# Shaping a nanobody against the repressor NrdR

The starting design is a 118-residue nanobody that sets its three binding loops, CDR1 to CDR3, against the transcriptional repressor NrdR from Alphaproteobacteria. All structures and binding outcomes here are computed predictions, not laboratory measurements.

Target sequence: MRCPFCQNEDTQVKDSRPTEDGAAIRRRRQCDKCGSRFTTFERVQLRDLVVLKRSGRRVPFDRDKLARSLAIALRKRPIEPDQVEQMISGIVRKLESSGESEITSETIGEMVMEALRNLDSVA

Starting nanobody: QVQLVESGGGLVQPGGSLRLSCAASGFDLYYRIMIWVRQAPGKGPEWIAYIFLGNPAIRDDSTKGRFTISRDNAKNTLYLQMTSLKPEDTALYYCARKDFLEDDIAYRGPGTQVTVSS

The predicted pose of the binder on its target:
């Protein structure tokens, strides 16, 4: 795994544990060169998800695009990056288990709203 | 039924101030990306500000320091406070809901006209 800080390709896994829901493996890593520590998540990808836009266009579901939008919106709140990551993972799991291969942006928005409401009430 | 209704527009002199309101129904605007858009005659729509989960608000460069976006969660209402108004601010102003992973505005109101004229 390449270090995101110094680009050294030799980083070591120091700890691996299942996430609380068991759906991913959280790995704590350390760079051999700069000593920086970082966390990665390994997930099952069961199938590709397609977003059906209101225009009728079909595009692949982009987890990173969703994550960037939420990161910008949440930067002023006391929410840890791991909490945002877990929230997005929960949304993706629900979509993958639904049996539907195409999802609407409205459905995604409702799921994000519900997840944020639950997170906001805990935080 | 999702509905957005703007109010508070009108005729104002240069240097004046207005506060626009956008009453939302059918959804909780706090958990949605809400934006203010303006459209001048013969021009395309211009995204001027947005808000998500309270504050922060982002404003475009032409309105920086003059416009402020806010909300009242108890009234489910979005606001645009405009100050130091200029003739080039003359436009139809509307609020809109932007859904995640959509490029286009999903829901918008009919808008409220702002005219800045001496």
């Amino acid at each position: 795994m390449r270090c995101p800080f110094c680009q050294n390709e030799d980083t070591q896994v120091k700890d691996s544990r299942p996430t609380e829901d068991g759906a991913a493996i959280r790995r704590r890593r350390q760079c051999d060169k700069c000593g920086s520590r970082f966390t990665t998540f390994e997930r099952v990808q069961l199938r590709d998800l397609v977003v059906l836009k209101r225009s009728g266009r079909r595009v692949p579901f982009d987890r990173d695009k969703l994550a960037r939008s939420l990161a910008i919106a949440l930067r002023k709140r006391p929410i840890e990056p791991d909490q945002v990551e877990q929230m997005i993972s929960g949304i993706v799991r629900k979509l993958e288990s639904s049996g539907e291969s195409e999802i609407t942006s409205e459905t995604i928005g409702e799921m994000v709203m519900e997840a944020l409401r639950n997170l906001d009430s805990v935080a | 039924q999702v509905q957005l209704v703007e109010s508070g527009g009108g005729l104002v002199q240069p240097g004046g101030s207005l506060r626009l309101s956008c009453a939302a129904s059918g959804f909780d605007l706090y958990y949605r990306i809400m934006i203010w858009v303006r459209q001048a005659p013969g021009k395309g729509p211009e995204w001027i500000a947005y808000i998500f989960l309270g504050n922060p608000a982002i404003r475009d460069d032409s309105t920086k320091g003059r416009f402020t976006i806010s909300r009242d969660n108890a009234k489910n209402t979005l606001y645009l406070q405009m100050t130091s108004l200029k003739p080039e601010d003359t436009a139809l102003y509307y609020c809109a809901r932007k859904d995640f992973l959509e490029d286009d505005i999903a829901y918008r109101g009919p808008g409220t006209q702002v005219t800045v004229s001496s």

In CDR1, Tyr31 rests on target Met113, Leu116 and Arg117. In CDR2, Phe52 and Leu53 cover target Ala73, Arg77 and Leu116. CDR3 places Phe100 and Leu101 on a hydrophobic patch around target Leu66, while its Asp103 pairs with target Lys53, Arg57 and Lys65.

Numbering runs sequentially along each chain rather than following an antibody scheme. Each design mutates the best nanobody so far, called the baseline, and is compared with it.

## The outer loop contacts

What does Ala106→His do in CDR3?

Result: Predicted binding is essentially unchanged, and alanine stays. Either side chain lies against target Arg54, and an added contact between binder Asn55 and target Lys76 brings no clear benefit.

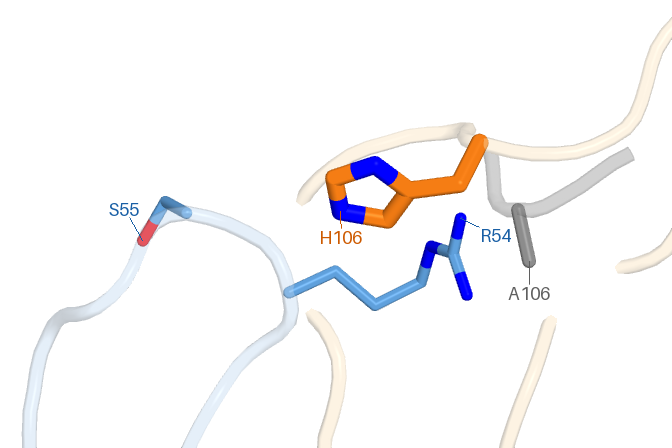
Ala106→His beside target Arg54 and Ser55, with the old side chain gray, the new one orange and target residues blue. These views use one predicted model apiece and draw its polar contacts as dashes; the text follows the consensus of the predictions, so the two can differ.

How does Arg32→Tyr/Tyr107→Val fare?

Result: Predicted affinity is lower, so the baseline stands. Binder Arg32 originally touches target Gly109, while binder Tyr107 meets target Arg54 and hydrogen-bonds to target Glu106. The variant cannot be placed reliably, leaving the cause open.

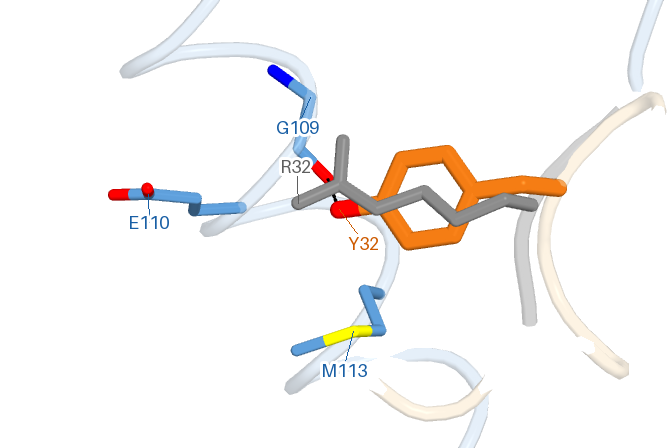
Arg32→Tyr near target Gly109, Glu110 and Met113.

What about Asn55→Val in CDR2?

Result: The modelled interface improves, and this becomes the baseline. Asparagine only grazes target Lys76, whereas valine settles against target Lys76 and Arg77. Their charged tips sit on hydrocarbon stems, which plausibly suit a small nonpolar neighbor.

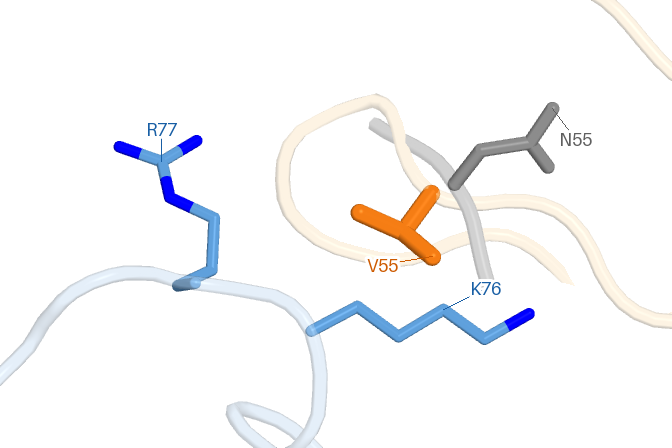
Asn55→Val beside target Lys76 and Arg77.

## CDR3 and the target's basic patch

What follows from Arg32→Tyr/Val55→Ser/Asp99→Leu/Asp103→Trp?

Result: Predicted binding is greatly reduced, and the design is dropped. It removes the valine just gained and two acids: binder Asp99, salt-bridged to target Arg54, and binder Asp103, bridged to target Lys53 and Arg57. Lost charge pairing may matter, but the new pose is uncertain and no mutation is isolated.

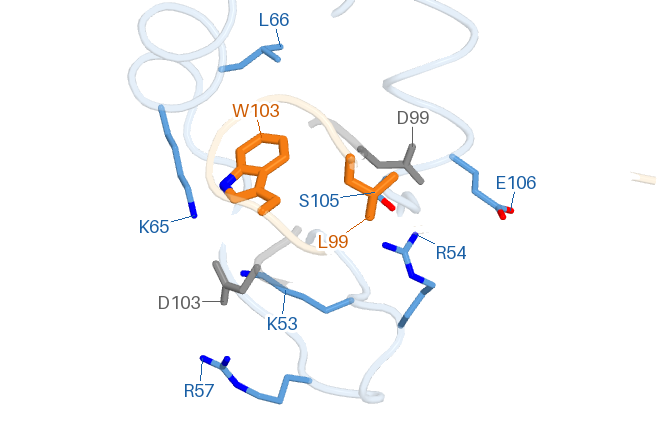
Asp103→Trp/Asp99→Leu, laid onto the earlier design's pose, near target Lys53, Arg54, Arg57 and Lys65.

How does Asp99→Ile/Leu101→Phe compare?

Result: This is a poorer predicted binder and is set aside. Isoleucine cannot form aspartate's salt bridge to target Arg54, and phenylalanine adds bulk where leucine fits among target Phe61, Lys65, Leu66 and Ile108. Without a dependable pose, either could be responsible.

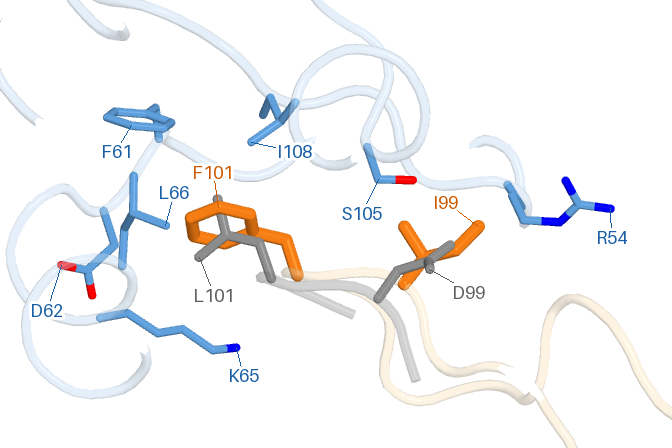
Leu101→Phe/Asp99→Ile near target Arg54, Phe61, Leu66 and Ile108.

And Asp99→Ile/Tyr107→Phe?

Result: Predicted affinity is much lower, and the baseline holds. Binder Tyr107 only brushes target Arg54 and Glu106 in this baseline, and the variant's placement is again unclear. All three designs lacking binder Asp99 do worse, suggesting that its charge matters, though it never changes alone.

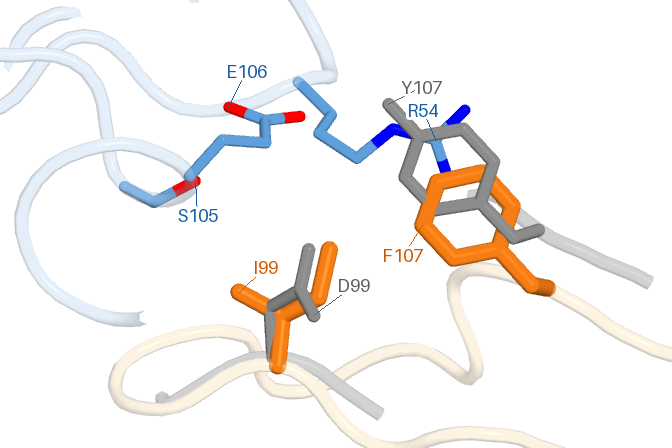
Asp99→Ile/Tyr107→Phe near target Arg54, Ser105 and Glu106.

## Along the target's helices

What happens with Asp28→Glu/Arg32→Trp/Ala57→Glu/Glu102→Asp?

Result: The set is predicted to boost binding, and all four mutations carry forward. Tryptophan spreads across target Gly109, Glu110 and Met113, where arginine reaches only the glycine. Binder Asp102 trades glutamate's hydrogen bonds for a salt bridge to target Lys53, and binder Asp99 gains bonds to target Lys53 and Ser105. Binder Glu28 keeps the bridge to target Arg117, while binder Glu57 only skims target Arg75. Broader coverage and new charge pairs may outweigh some lost packing elsewhere, but this design cannot apportion the credit.

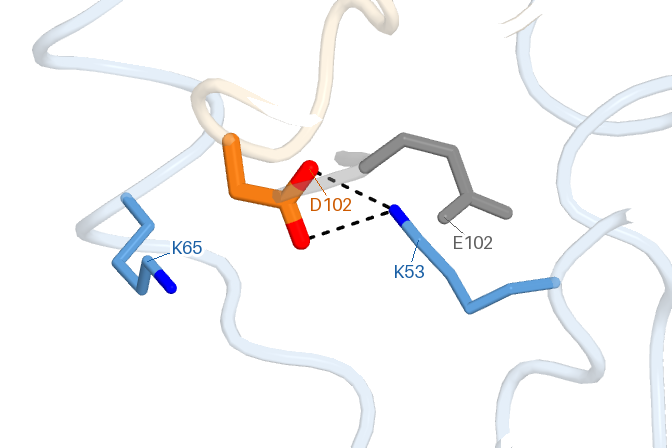
Glu102→Asp near target Lys53 and Lys65, with the old binder laid onto the new pose.

What is the effect of Glu57→Trp/Phe100→Ile?

Result: Predicted affinity is about the same, so neither is kept. Tryptophan finds no lasting partner. Isoleucine lies on target Leu66, Ser69 and Leu70, whereas phenylalanine covers target Leu70, Gly109 and Val112. Contacts gained and lost elsewhere may cancel out.

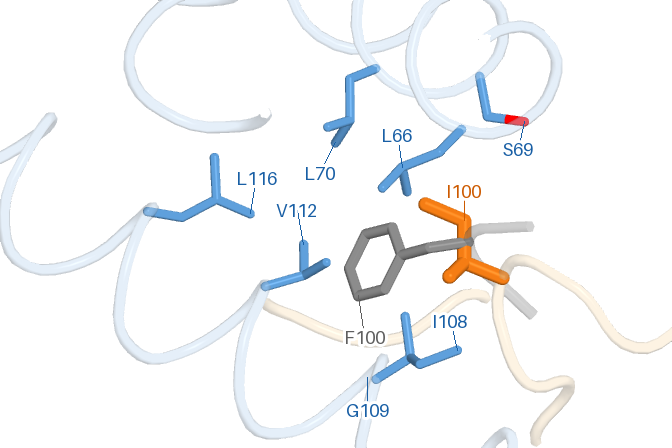
Phe100→Ile among target Leu66, Ser69, Leu70 and Val112.

Where does Phe52→Ile/Pro56→Tyr lead?

Result: Predicted binding is improved, giving a new baseline. Isoleucine keeps target Ala73 but gives up target Leu74 and Leu116, and tyrosine makes only glancing contact with target Arg75 and Lys76. Binder Tyr50 now reaches target Ile72, and binder Val55 shifts from target Arg77 to Arg75, so the gain may reflect CDR2 resettling as a whole.

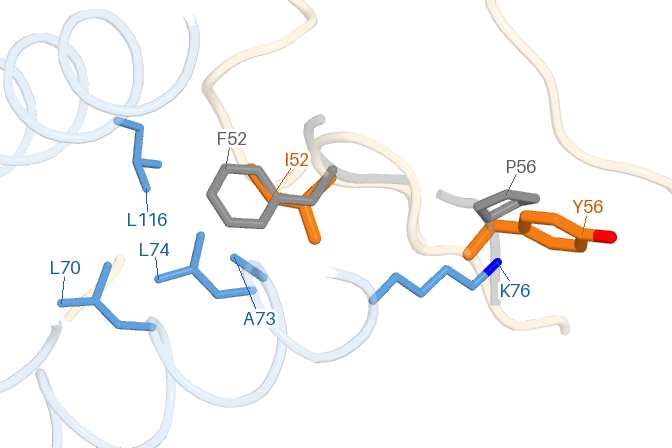
Phe52→Ile/Pro56→Tyr near target Ala73, Leu74, Lys76 and Leu116.

What comes of Leu53→Arg/Gly54→Asp?

Result: This is a better predicted binder, and both mutations join the baseline. Arginine retains leucine's contacts with target Ala73 and Leu116, adding a hydrogen bond to that alanine's backbone and a salt bridge to target Asp120. Aspartate keeps glycine's backbone hydrogen bond to target Lys76 and also leans on that residue. Binder Tyr50 and Glu57 gain bonds to target Arg75. Together, these apparently offset a lost hydrogen bond to target Arg77 and the new positive charge beside it.

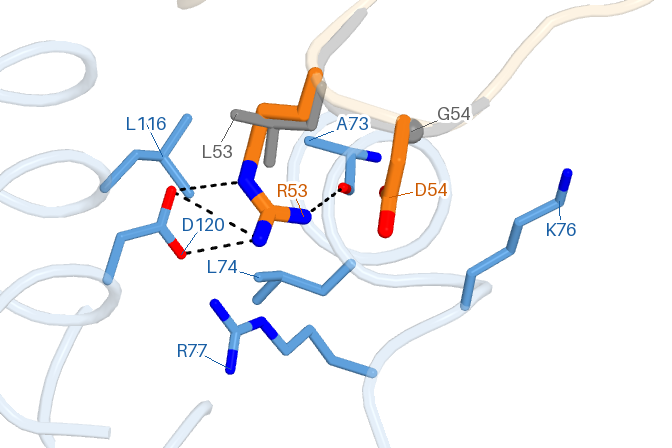
Leu53→Arg/Gly54→Asp near target Ala73, Lys76, Arg77, Leu116 and Asp120.

How does Glu28→Leu/Ile52→Val/Lys98→Ile/Phe100→Ile perform?

Result: The modelled interface deteriorates, and the design is discarded. Leucine forfeits the salt bridge to target Arg117, and binder Ile98 loses lysine's faint touch on target Ser69. Binder Val52 and Ile100 still find hydrophobic partners, making the missing bridge a plausible but unproven cause.

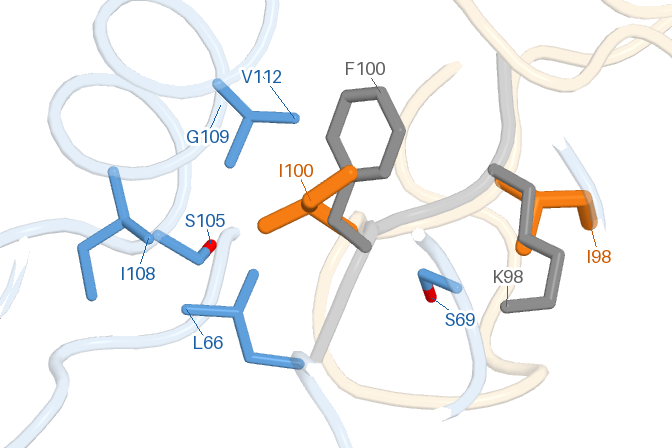
Phe100→Ile/Lys98→Ile near target Ser69, Ile108, Gly109 and Val112.

## Around the target's basic loops

What does Val55→Asp do on its own?

Result: It is predicted to diminish binding sharply, so valine stays. Aspartate still touches target Lys76 and Arg75 and even forms salt bridges to both, although binder Asp54 loses its packing against that lysine. The contacts hardly explain so large a drop. Stripping water from another acid, close to binder Asp54 and Glu57, may cost more than the bridges return.

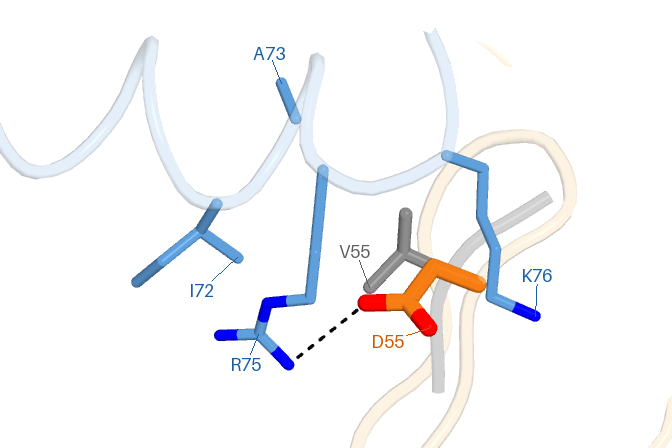
Val55→Asp beside target Ile72, Ala73, Arg75 and Lys76.

What about Phe100→Asn/Asp104→Gln?

Result: Predicted affinity is far lower, and neither is adopted. Asparagine hydrogen-bonds to target Ser69 and touches target Val112, but lacks the ring's packing against target Ser69 and Gly109. Glutamine exchanges a salt bridge to target Arg57 for a contact with target Ser55, and binder Asp99 and Asp102 lose their bridges to target Lys53. Both hydrophobic and charged losses could contribute.

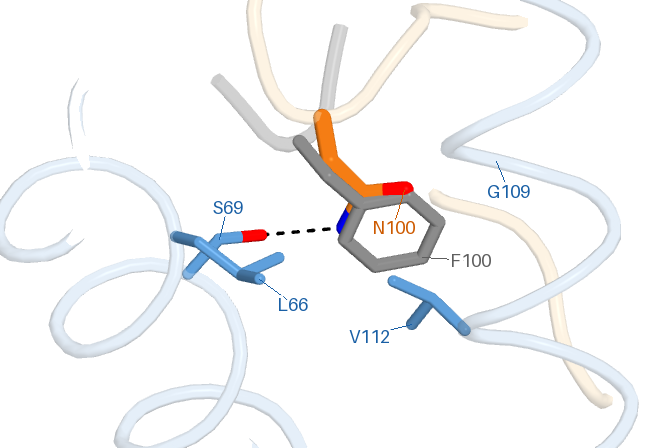
Phe100→Asn among target Leu66, Ser69, Gly109 and Val112.

How does the reversion Asp102→Glu fare?

Result: The modelled interface deteriorates markedly, and aspartate remains. The longer acid regains hydrogen bonds to target Ser105 and the backbone of target Arg54, but loses its salt bridge to target Lys53. Binder Asp99 also loses its bond to target Ser105. New bridges from binder Asp103 do not compensate, suggesting that side-chain length matters at binder position 102.

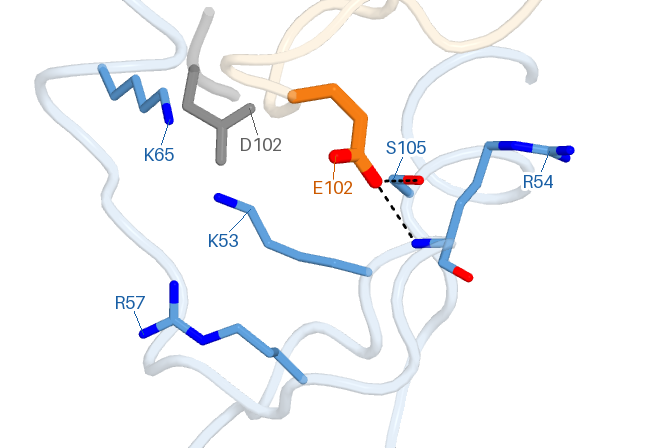
Asp102→Glu near target Lys53, Arg54 and Ser105.

What happens with Trp32→Arg/Arg53→Leu/Leu101→Phe/Asp102→Glu?

Result: This is a much poorer predicted binder, leaving the baseline in place. Tryptophan's contacts with target Glu110 and Met113 disappear, as does arginine's bridge to target Asp120. Phenylalanine keeps leucine's partners, and glutamate bridges to target Arg54 instead of Lys53. Asp102→Glu is costly alone, so the others' share is unknown.

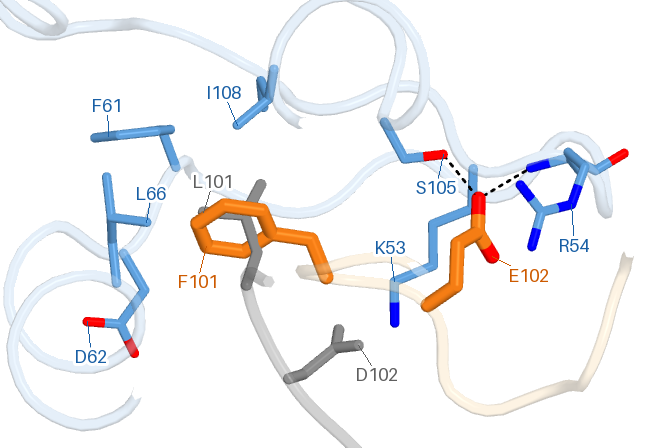
Leu101→Phe/Asp102→Glu near target Lys53, Arg54, Phe61 and Leu66.

What does Tyr107→Thr change?

Result: Predicted binding is strongly reduced, and tyrosine is retained. Threonine still hydrogen-bonds to target Arg54, but loses the ring's packing there and the bond to target Glu106. Binder Tyr31 and Trp32 also shed contacts, hinting that the ring helps position the whole nanobody.

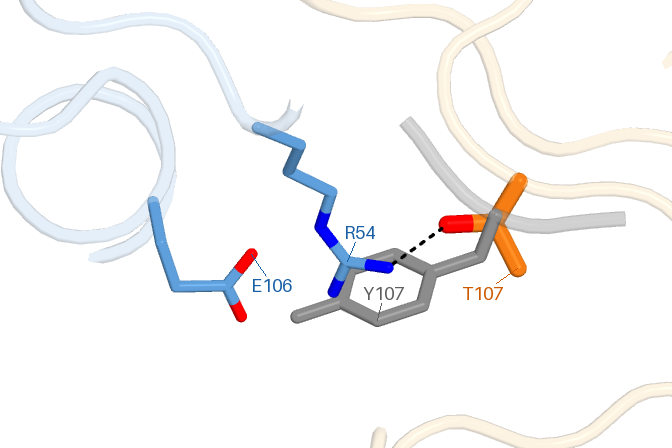
Tyr107→Thr beside target Arg54 and Glu106.

## The whole interface

The best design is the baseline reached with Leu53→Arg/Gly54→Asp, a far better predicted binder than the start, with a confidently modelled interface. It carries Asp28→Glu/Arg32→Trp/Phe52→Ile/Leu53→Arg/Gly54→Asp/Asn55→Val/Pro56→Tyr/Ala57→Glu/Glu102→Asp.

Final nanobody: QVQLVESGGGLVQPGGSLRLSCAASGFELYYWIMIWVRQAPGKGPEWIAYIIRDVYEIRDDSTKGRFTISRDNAKNTLYLQMTSLKPEDTALYYCARKDFLDDDIAYRGPGTQVTVSS

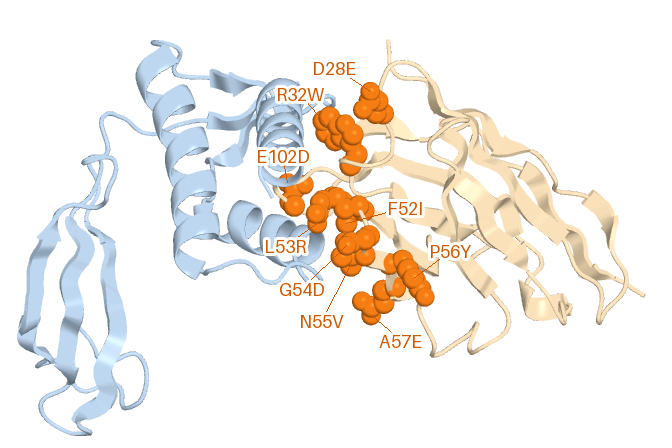
The final complex, with the target pale blue, the binder pale orange and side chains that differ from the start as orange spheres.

The predictions favor hydrophobic cover on NrdR's helices, bordered by carefully placed charges. Binder Tyr31 and Trp32 lay rings around target Met113, while binder Phe100 and Leu101 cover the patch containing target Leu66, Ile108 and Val112. In CDR2, the favored combination includes nonpolar Ile52 and Val55, plus Arg53 reaching target Asp120.

Binder acids meet the basic border: Glu28 pairs with target Arg117, Glu57 with target Arg75, Asp99 and Asp102 with target Lys53, and Asp104 with target Arg57.

Single mutations give the clearest predicted preferences in the binder: valine over asparagine or aspartate at 55, aspartate over glutamate at 102, and tyrosine over threonine at 107. Combined mutations argue more tentatively against removing the acids at 28, 99 and 104 or making position 100 polar. The predictions also caution against adding an acid merely because a positive target residue is nearby.